# Nanobody substitutions against a bacterial helix-turn-helix domain protein

Target, a bacterial helix-turn-helix domain protein: MTTHRKRTNTDVRAEKDALYADLERGALTLGQATRRMRKIIGVSQAEYATQILKIYPRVLMAIENDRGNPTLETLEKVAKPFGLKVAFVREKPETREGEQ

Starting nanobody, numbered sequentially along the chain: QVQLQESGGGLVQAGGSLRLSCAKSGRTLNILAMGWFRQAPGKEREFVAAIDLDDGSANYADSVKGRFTILRDKGMNTAYLQMNSLEPEDTAVYYCAAGAILFTNAGQVFFWGQGTQVTVSS

Structure prediction before any mutation:
């Protein structure tokens, strides 16, 4: 029988590494990535928006739900604390193997 | 709220050493990096050093490489800045900083300490 361990810095590092891996392969929307960042830190939407990002909570909520029209400045506020920047990526064409 | 408590500043002669420490307390957040910036009178706050609290990797400003060493104590959520071979140009208020990832600029910092004065006399 294994004991349940408290979350550690190593557990948080694993979550961070998984986030970056998912971003690298294009698996996350902006909203999904933003929510993952907040969950890694362990804060509510209100706390993250007001205390860390310095944006309105409704703006953060909209971003996390893939809604709204956030400014570039707002998206950069979300990105910078995790060492990310806002840029274009090329959409991958649908593969022949995955066509059904 | 997270609070950063700094200590270890003071007056030292050129060529001497000081050790700064910074401990995070208050609300438990998943902070993975700690470090220091410094600000001399009339100048902008500049990066000094930062360390990843999990794996111990560190970044240093070029001006302090080889003289300053940043260390962490995983069990205590504390970082230390060992400052050797101090010069009068190192005189500044040193601010502890904390962020989600290893940082090199102020935009990556979530929380700041209140600062501790380091004065290096010739």
């Amino acid at each position: 029988m294994t004991t349940h361990r408290k979350r550690t810095n190593t557990d948080v590092r694993a979550e961070k590494d998984a986030l970056y891996a998912d971003l690298e392969r294009g698996a996350l929307t902006l909203g999904q990535a933003t929510r993952r960042m907040r969950k890694i830190i362990g804060v509510s939407q209100a706390e993250y928006a007001t205390q860390i990002l310095k944006i309105y909570p409704r703006v953060l909520m909209a971003i996390e739900n893939d809604r709204g029209n956030p400014t570039l400045e707002t998206l950069e506020k979300v990105a910078k604390p995790f060492g990310l920047k806002v840029a274009f990526v090329r959409e991958k064409p649908e593969t022949r193997e995955g066509e059904q | 709220q997270v609070q950063l408590q700094e200590s270890g500043g003071g007056l030292v002669q050129a060529g001497g050493s000081l050790r700064l420490s910074c401990a995070k307390s208050g609300r438990t957040l998943n902070i993975l990096a700690m470090g220091w910036f410094r600000q001399a009178p009339g100048k902008e706050r500049e990066f000094v050093a930062a360390i990843d609290l999990d794996d111990g990797s560190a970044n240093y400003a070029d001006s302090v490489k080889g003289r300053f060493t940043i260390l962490r104590d995983k069990g205590m959520n504390t970082a230390y800045l060992q400052m050797n071979s101090l010069e009068p140009e190192d005189t500044a208020v040193y601010y502890c900083a904390a962020g989600a990832i290893l940082f090199t600029n102020a935009g990556q910092v979530f929380f700041w300490g209140q600062g501790t004065q380091v004065t290096v006399s010739s």

Every structure and binding outcome here is computed, and none is measured.

## Design 1

What does L29Y, in CDR1, do to the starting nanobody?

Prediction: It comes out about level, so the start remains the running best. L29 lies against the target's V43. The larger tyrosine also reaches the target's I41 and I52 and hydrogen-bonds to its Q51, while the binder's N30 gains a hydrogen bond to the I41 backbone. These additions bring no clear advantage.

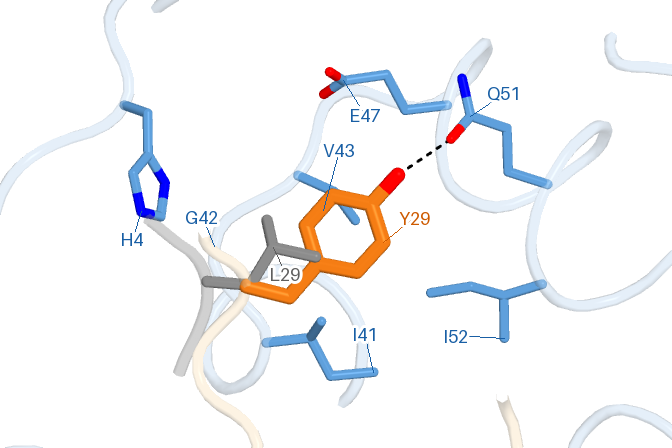
L29Y near the target's I41, V43, Q51 and I52, with the old side chain gray, the new one orange and target residues blue. Throughout, dashed lines are the polar contacts of just the one model drawn; some don't hold up in repeat predictions, and the text doesn't count them.

## Design 2

How does I101Q, in CDR3, compare with the running best?

Prediction: It comes out behind and is dropped. I101 rests against the target's K16 and F82, whereas the glutamine variant cannot be placed reliably on the target. A polar amide is probably a poor partner for an aromatic ring and the hydrocarbon stem of a lysine.

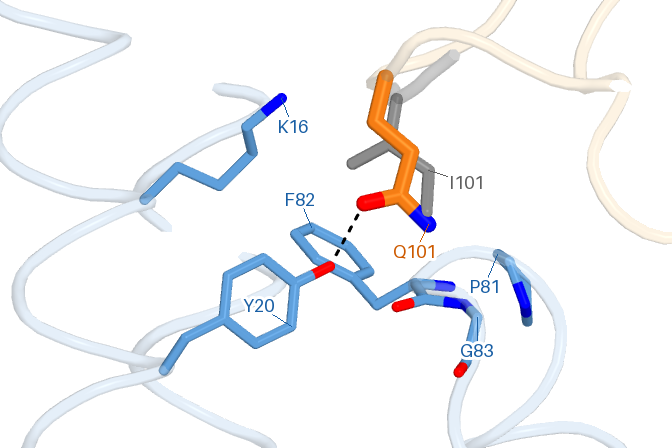
I101Q with the target's K16, Y20, P81 and F82.

## Design 3

What happens when D52E lengthens an acidic side chain in CDR2?

Prediction: The two designs finish about even, and the running best stays. D52 only grazes the target's K16, while the longer glutamate forms a salt bridge with it. The binder's I101 loses its own contact with K16, which may cancel the gain.

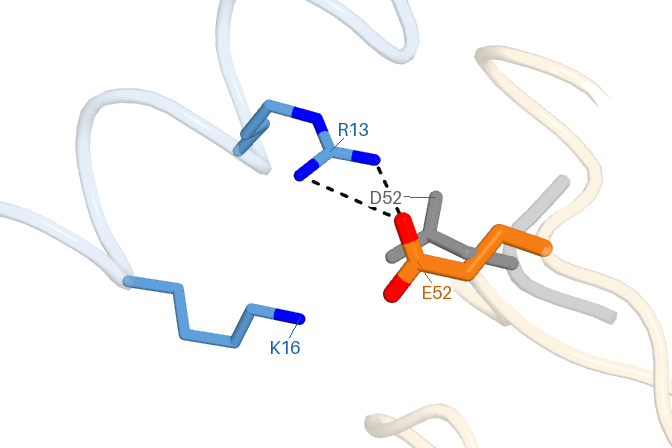
D52E beside the target's R13 and K16.

## Design 4

How does the charge reversal D54K, in CDR2, fare?

Prediction: This design falls behind and is set aside. D54 sits against the target's N9 and R13, hydrogen-bonds to T10 and forms a salt bridge with R13. With lysine, the model finds no dependable binding arrangement. Repulsion between the new positive charge and R13 is a likely reason.

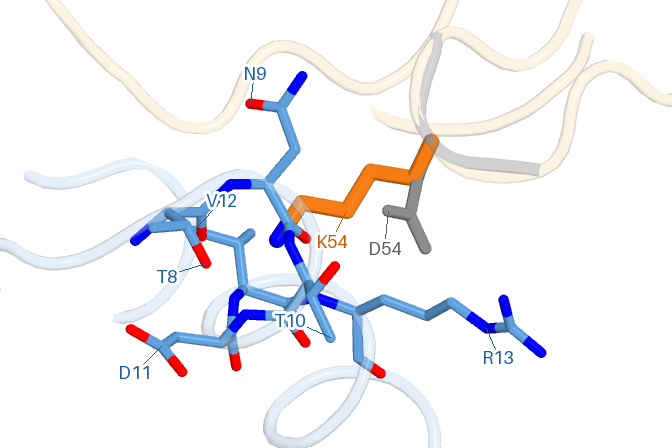
D54K, laid onto the earlier design's pose, near the target's N9, T10 and R13.

## Design 5

Where does L29Q, in CDR1, leave the design?

Prediction: It ends up far behind the running best and is discarded. Leucine offers a nonpolar surface to the target's V43, and with glutamine the nanobody's placement becomes uncertain. Since tyrosine is tolerated here, the position seems to need a substantial hydrophobic surface, which a ring supplies and an amide does not.

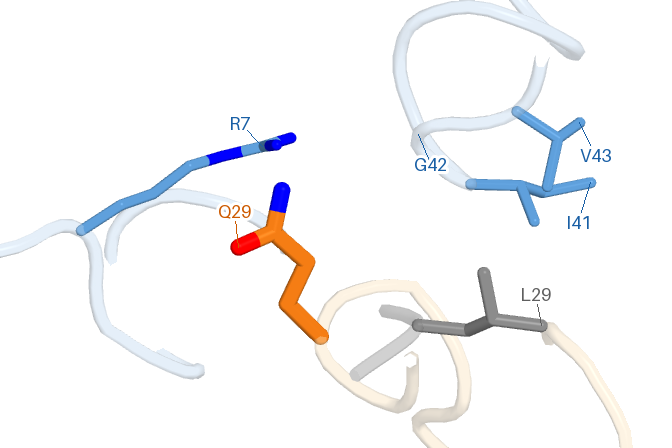
L29Q, laid onto the earlier design's pose, with the target's R7, I41, G42 and V43.

## Design 6

What is the effect of R27Y in CDR1?

Prediction: The variant comes out behind, so arginine stays. R27 forms a salt bridge with the target's E47 and a hydrogen bond to the backbone of its G42. The tyrosine variant yields no trustworthy model of the complex, possibly because an uncharged ring cannot replace the pairing with E47.

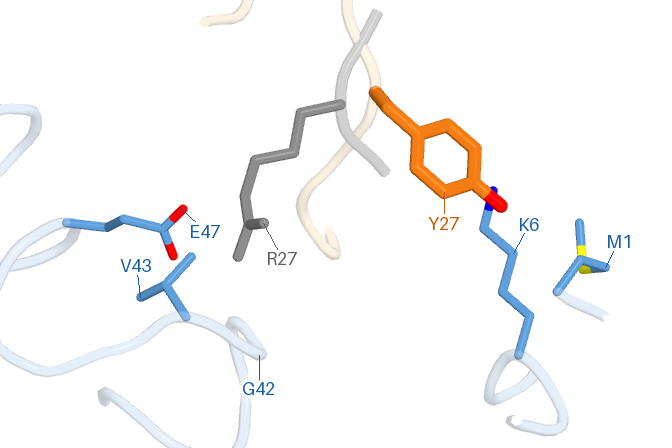
R27Y near the target's G42, V43 and E47.

## Design 7

How does L53F, in CDR2, compare?

Prediction: Neither design pulls ahead, and leucine is retained. Both side chains merely brush the target's N9, so the ring appears to have little to work with. Elsewhere, the binder's N30 gains a hydrogen bond to the target's I41 backbone, and the backbone of its A100 gains one to the target's K16, without shifting the outcome.

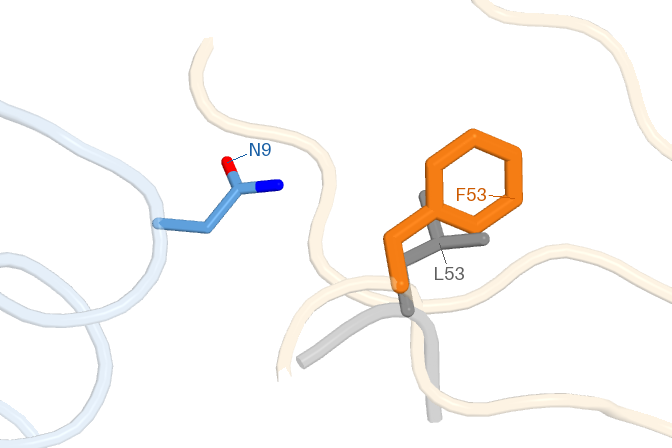
L53F beside the target's N9.

## Design 8

What follows from F111L in CDR3?

Prediction: The result is roughly a tie, leaving the running best in place. F111 leans on the target's I52, while the smaller leucine makes no lasting contact. The binder's F110 also loses touch with the target's P81. These contacts seem dispensable in this design.

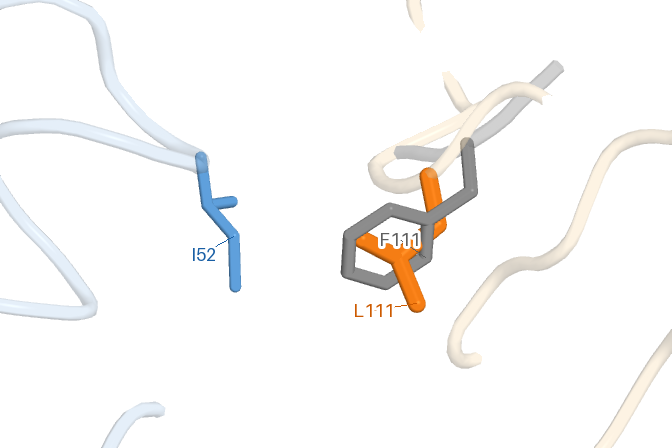
F111L with the target's I52.

## Design 9

What does A100V do in CDR3?

Prediction: It comes out ahead and becomes the running best. Like alanine, valine sits against the target's F82, and its backbone now hydrogen-bonds to the target's K16, although the binder's I101 loses contact with that lysine. The same hydrogen bond appears in design 7 without benefit, so a fuller hydrophobic fit against F82 may be the better explanation.

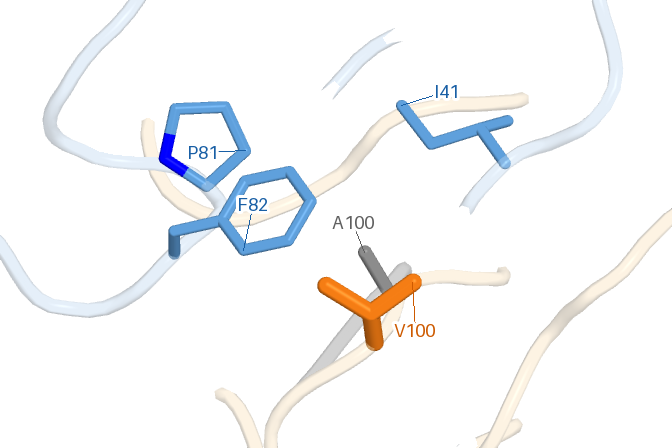
A100V among the target's I41, P81 and F82.

## Design 10

With A100V carried forward, how does I101S fare in CDR3?

Prediction: Serine puts the design far behind and is not kept. I101 lies against the target's F82, and without it no convincing complex emerges. Small and polar, serine presumably leaves this hydrophobic surface poorly covered.

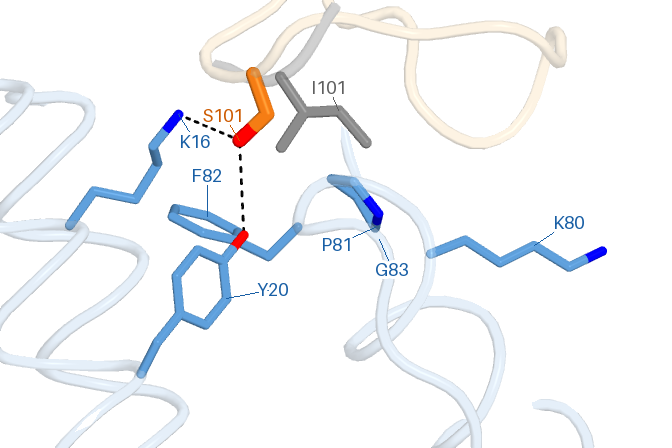
I101S near the target's K16, Y20, P81 and F82.

## Design 11

What happens when D55G removes a side chain from CDR2?

Prediction: The design holds about level, and the running best is unchanged. D55 forms a salt bridge with the target's R13, which glycine hardly reaches. Meanwhile, the binder's Q108 settles against the target's K80. With D54 still available to pair with R13, the neighboring acid may be redundant.

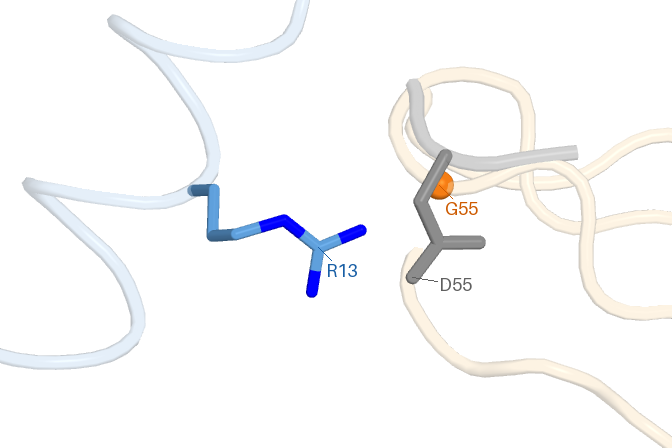
D55G beside the target's R13.

## Design 12

How does G107S, in CDR3, affect the design?

Prediction: It makes no clear difference and is not carried forward. G107 skims the target's K80 and P81, while serine makes fuller contact with K80. There appears to be room for a small side chain here, but little reward for this one.

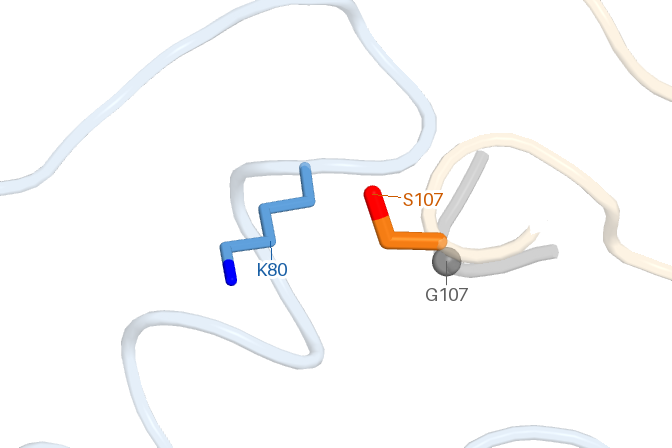
G107S next to the target's K80.

## Design 13

What comes of D54Q in CDR2?

Prediction: It finishes about even with the running best, which keeps its aspartate. Glutamine gives up the contacts with the target's N9 and T10 and trades the R13 salt bridge for a hydrogen bond, still lying against that arginine. The binder's D55 loses its salt bridge to R13 too. Set beside D54K, tested before A100V, this suggests that avoiding a positive charge matters more than keeping a negative one.

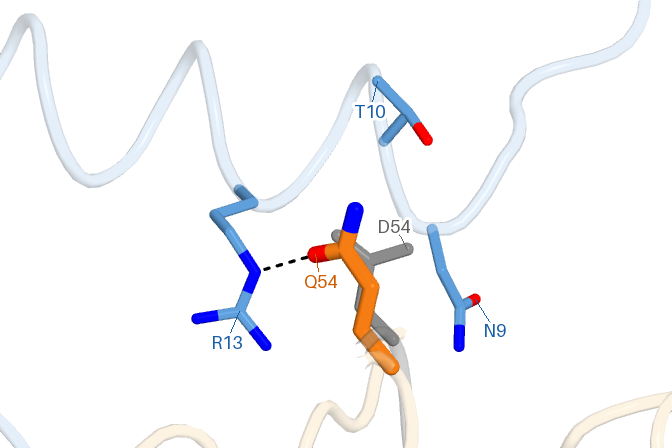
D54Q with the target's N9, T10 and R13.

## Design 14

Where does T28I, in CDR1, place the design?

Prediction: It lands about level, so threonine remains. T28 makes only glancing contact with the target's G42, and isoleucine finds no consistent partner. The added hydrophobic surface probably goes unused.

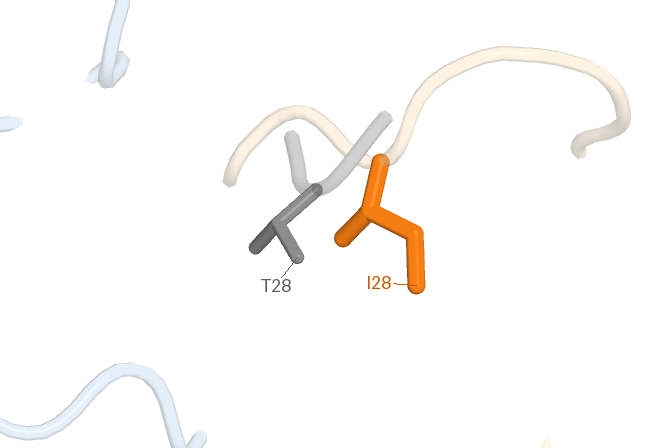
T28I, with no target residue close enough to be drawn.

## Design 15

How does I101Q fare in CDR3 now that V100 is its neighbor?

Prediction: It comes out far behind and is dropped again. Isoleucine's contact with the target's F82 gives way to a complex that cannot be modelled with confidence. Valine next door does not compensate, which supports the idea that position 101 needs a nonpolar side chain of its own.

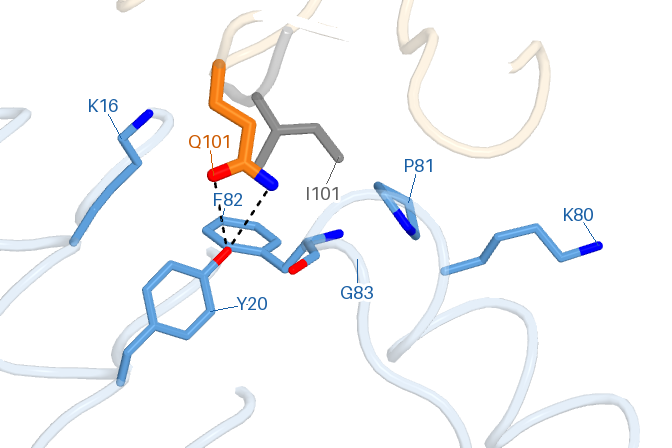
I101Q near the target's K16, Y20, P81 and F82.

## Design 16

What is the effect of F110L in CDR3?

Prediction: This design moves far ahead and becomes the running best, carrying A100V + F110L. F110 contacts the target's I41, I52, P81 and F82, while leucine keeps just I41 and P81. The binder's D54 also loses its close fit against the target's N9 and R13 and its hydrogen bond to T10. These losses do not explain the gain, though a smaller, more flexible side chain may sit more comfortably in the hydrophobic patch.

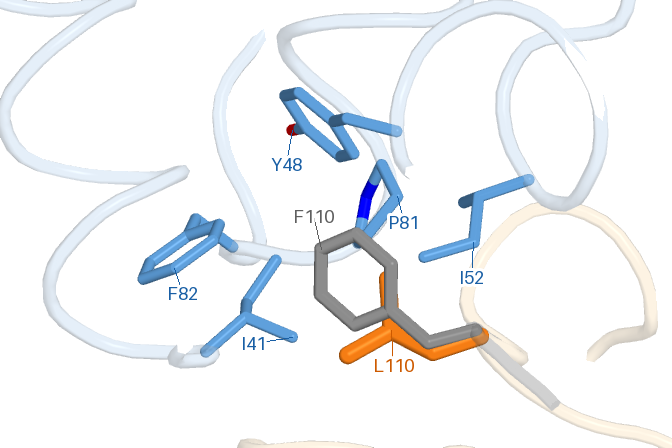
F110L among the target's I41, Y48, I52, P81 and F82.

## Design 17

What happens when I101L swaps one isomer for another in CDR3?

Prediction: Leucine comes out behind, and isoleucine stays. Both rest against the target's P81 and F82. Elsewhere, the binder's D54 regains contact with the target's N9, while its L32 loses contact with the target's K16. Together with the glutamine and serine results, this suggests that the site is sensitive to shape as well as hydrophobicity, perhaps favoring isoleucine's branch close to the backbone.

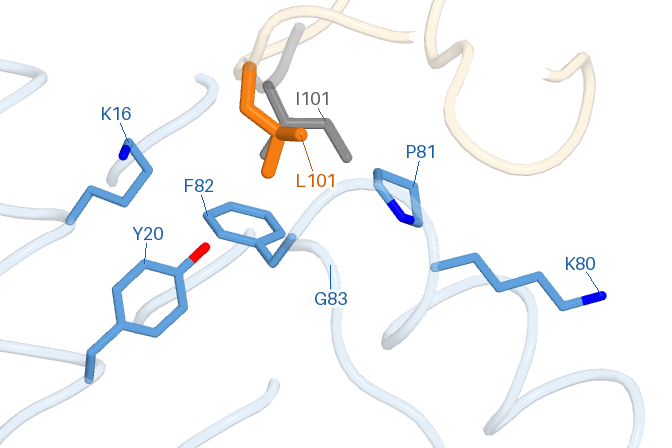
I101L with the target's K16, Y20, P81 and F82.

## Design 18

What does L29Y do in CDR1 when added to A100V + F110L?

Prediction: It comes out ahead and becomes the running best. In the preceding best, L29 only brushes the target's I41 and V43. Y29 instead lies against the target's R7, T8 and V12, and the backbones of the binder's T28, Y29 and I31 hydrogen-bond to the target's N9. The binder's Q108 also gains contact with the target's K80.

In exchange, the binder's N30 loses its contact with the target's V12, its hydrogen bond to the I40 backbone and its backbone-to-backbone bond with I41. CDR1 appears to settle into a different arrangement, which may be why a substitution that is neutral in design 1 helps here.

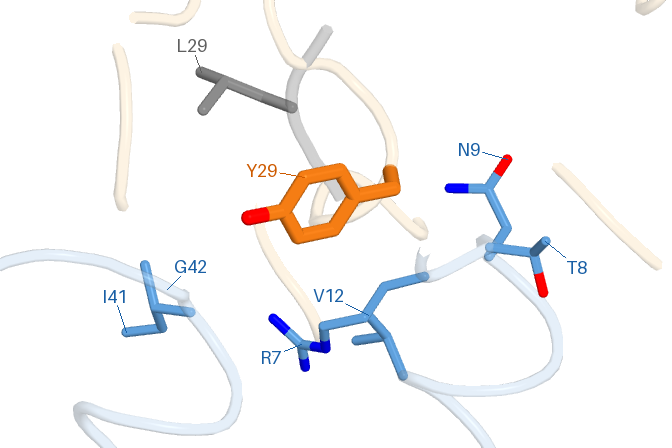
L29Y, with the old binder laid onto the new pose, near the target's R7, T8, N9 and V12.

## Design 19

How does D52E, in CDR2, fare on top of L29Y + A100V + F110L?

Prediction: The two come out about even, and aspartate is kept. D52 now forms a salt bridge with the target's R13, and glutamate does the same. The extra length seems to add nothing when the shorter acid already reaches its partner.

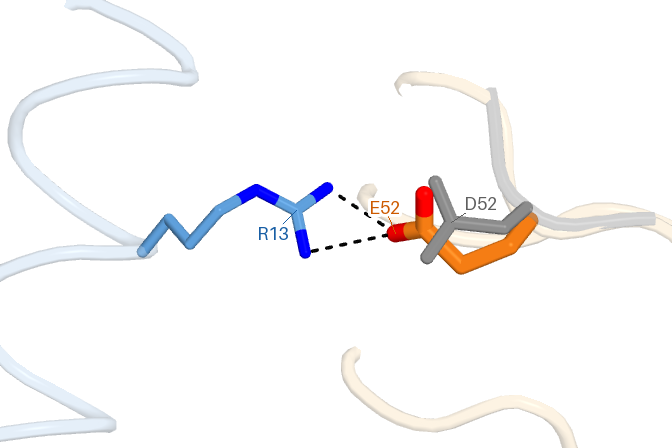
D52E beside the target's R13.

## Which design is best overall?

Design 18, with L29Y + A100V + F110L, comes out far ahead of the start in the prediction, and its interface is modelled with confidence.

Final nanobody: QVQLQESGGGLVQAGGSLRLSCAKSGRTYNILAMGWFRQAPGKEREFVAAIDLDDGSANYADSVKGRFTILRDKGMNTAYLQMNSLEPEDTAVYYCAAGVILFTNAGQVLFWGQGTQVTVSS

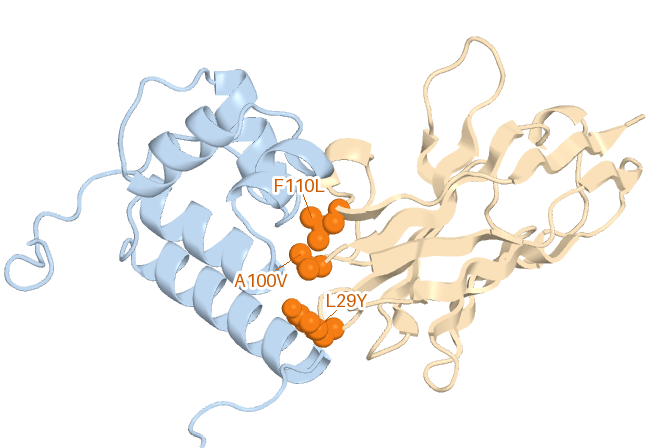
The whole final complex, with the target pale blue, the binder pale orange and the side chains that differ from the start as orange spheres.

## What does this target want from a binder?

The predictions favor well-fitted aliphatic side chains in CDR3. In the final model, V100 and I101 meet the target's F82, and L110 lies against its I41, I52 and P81. Valine is preferred to alanine at 100, and leucine strongly preferred to phenylalanine at 110. Isoleucine at 101 beats every replacement tried, including leucine.

In CDR1, they favor tyrosine at 29 once those CDR3 substitutions are present. Its ring meets the target's R7, T8 and V12, while the loop's backbone hydrogen-bonds to N9. The binder's N30 and L32 also contact the target, at I41 and along the helix from N9 to K16 respectively, but neither is varied.

In CDR2, they favor acidic or neutral polar side chains facing the target's R13, where the binder's D52 supplies the final salt bridge. The substitutions tried at binder positions 28, 52, 53, 55, 107 and 111 change little.

The predictions argue against glutamine at 29, polar side chains at 101 and a positive charge at 54. They also disfavor R27Y, although that is tested only in the starting design. Extra contacts alone are a poor guide to predicted binding, and a substitution that is neutral in one design can be worth retesting after others have changed the interface.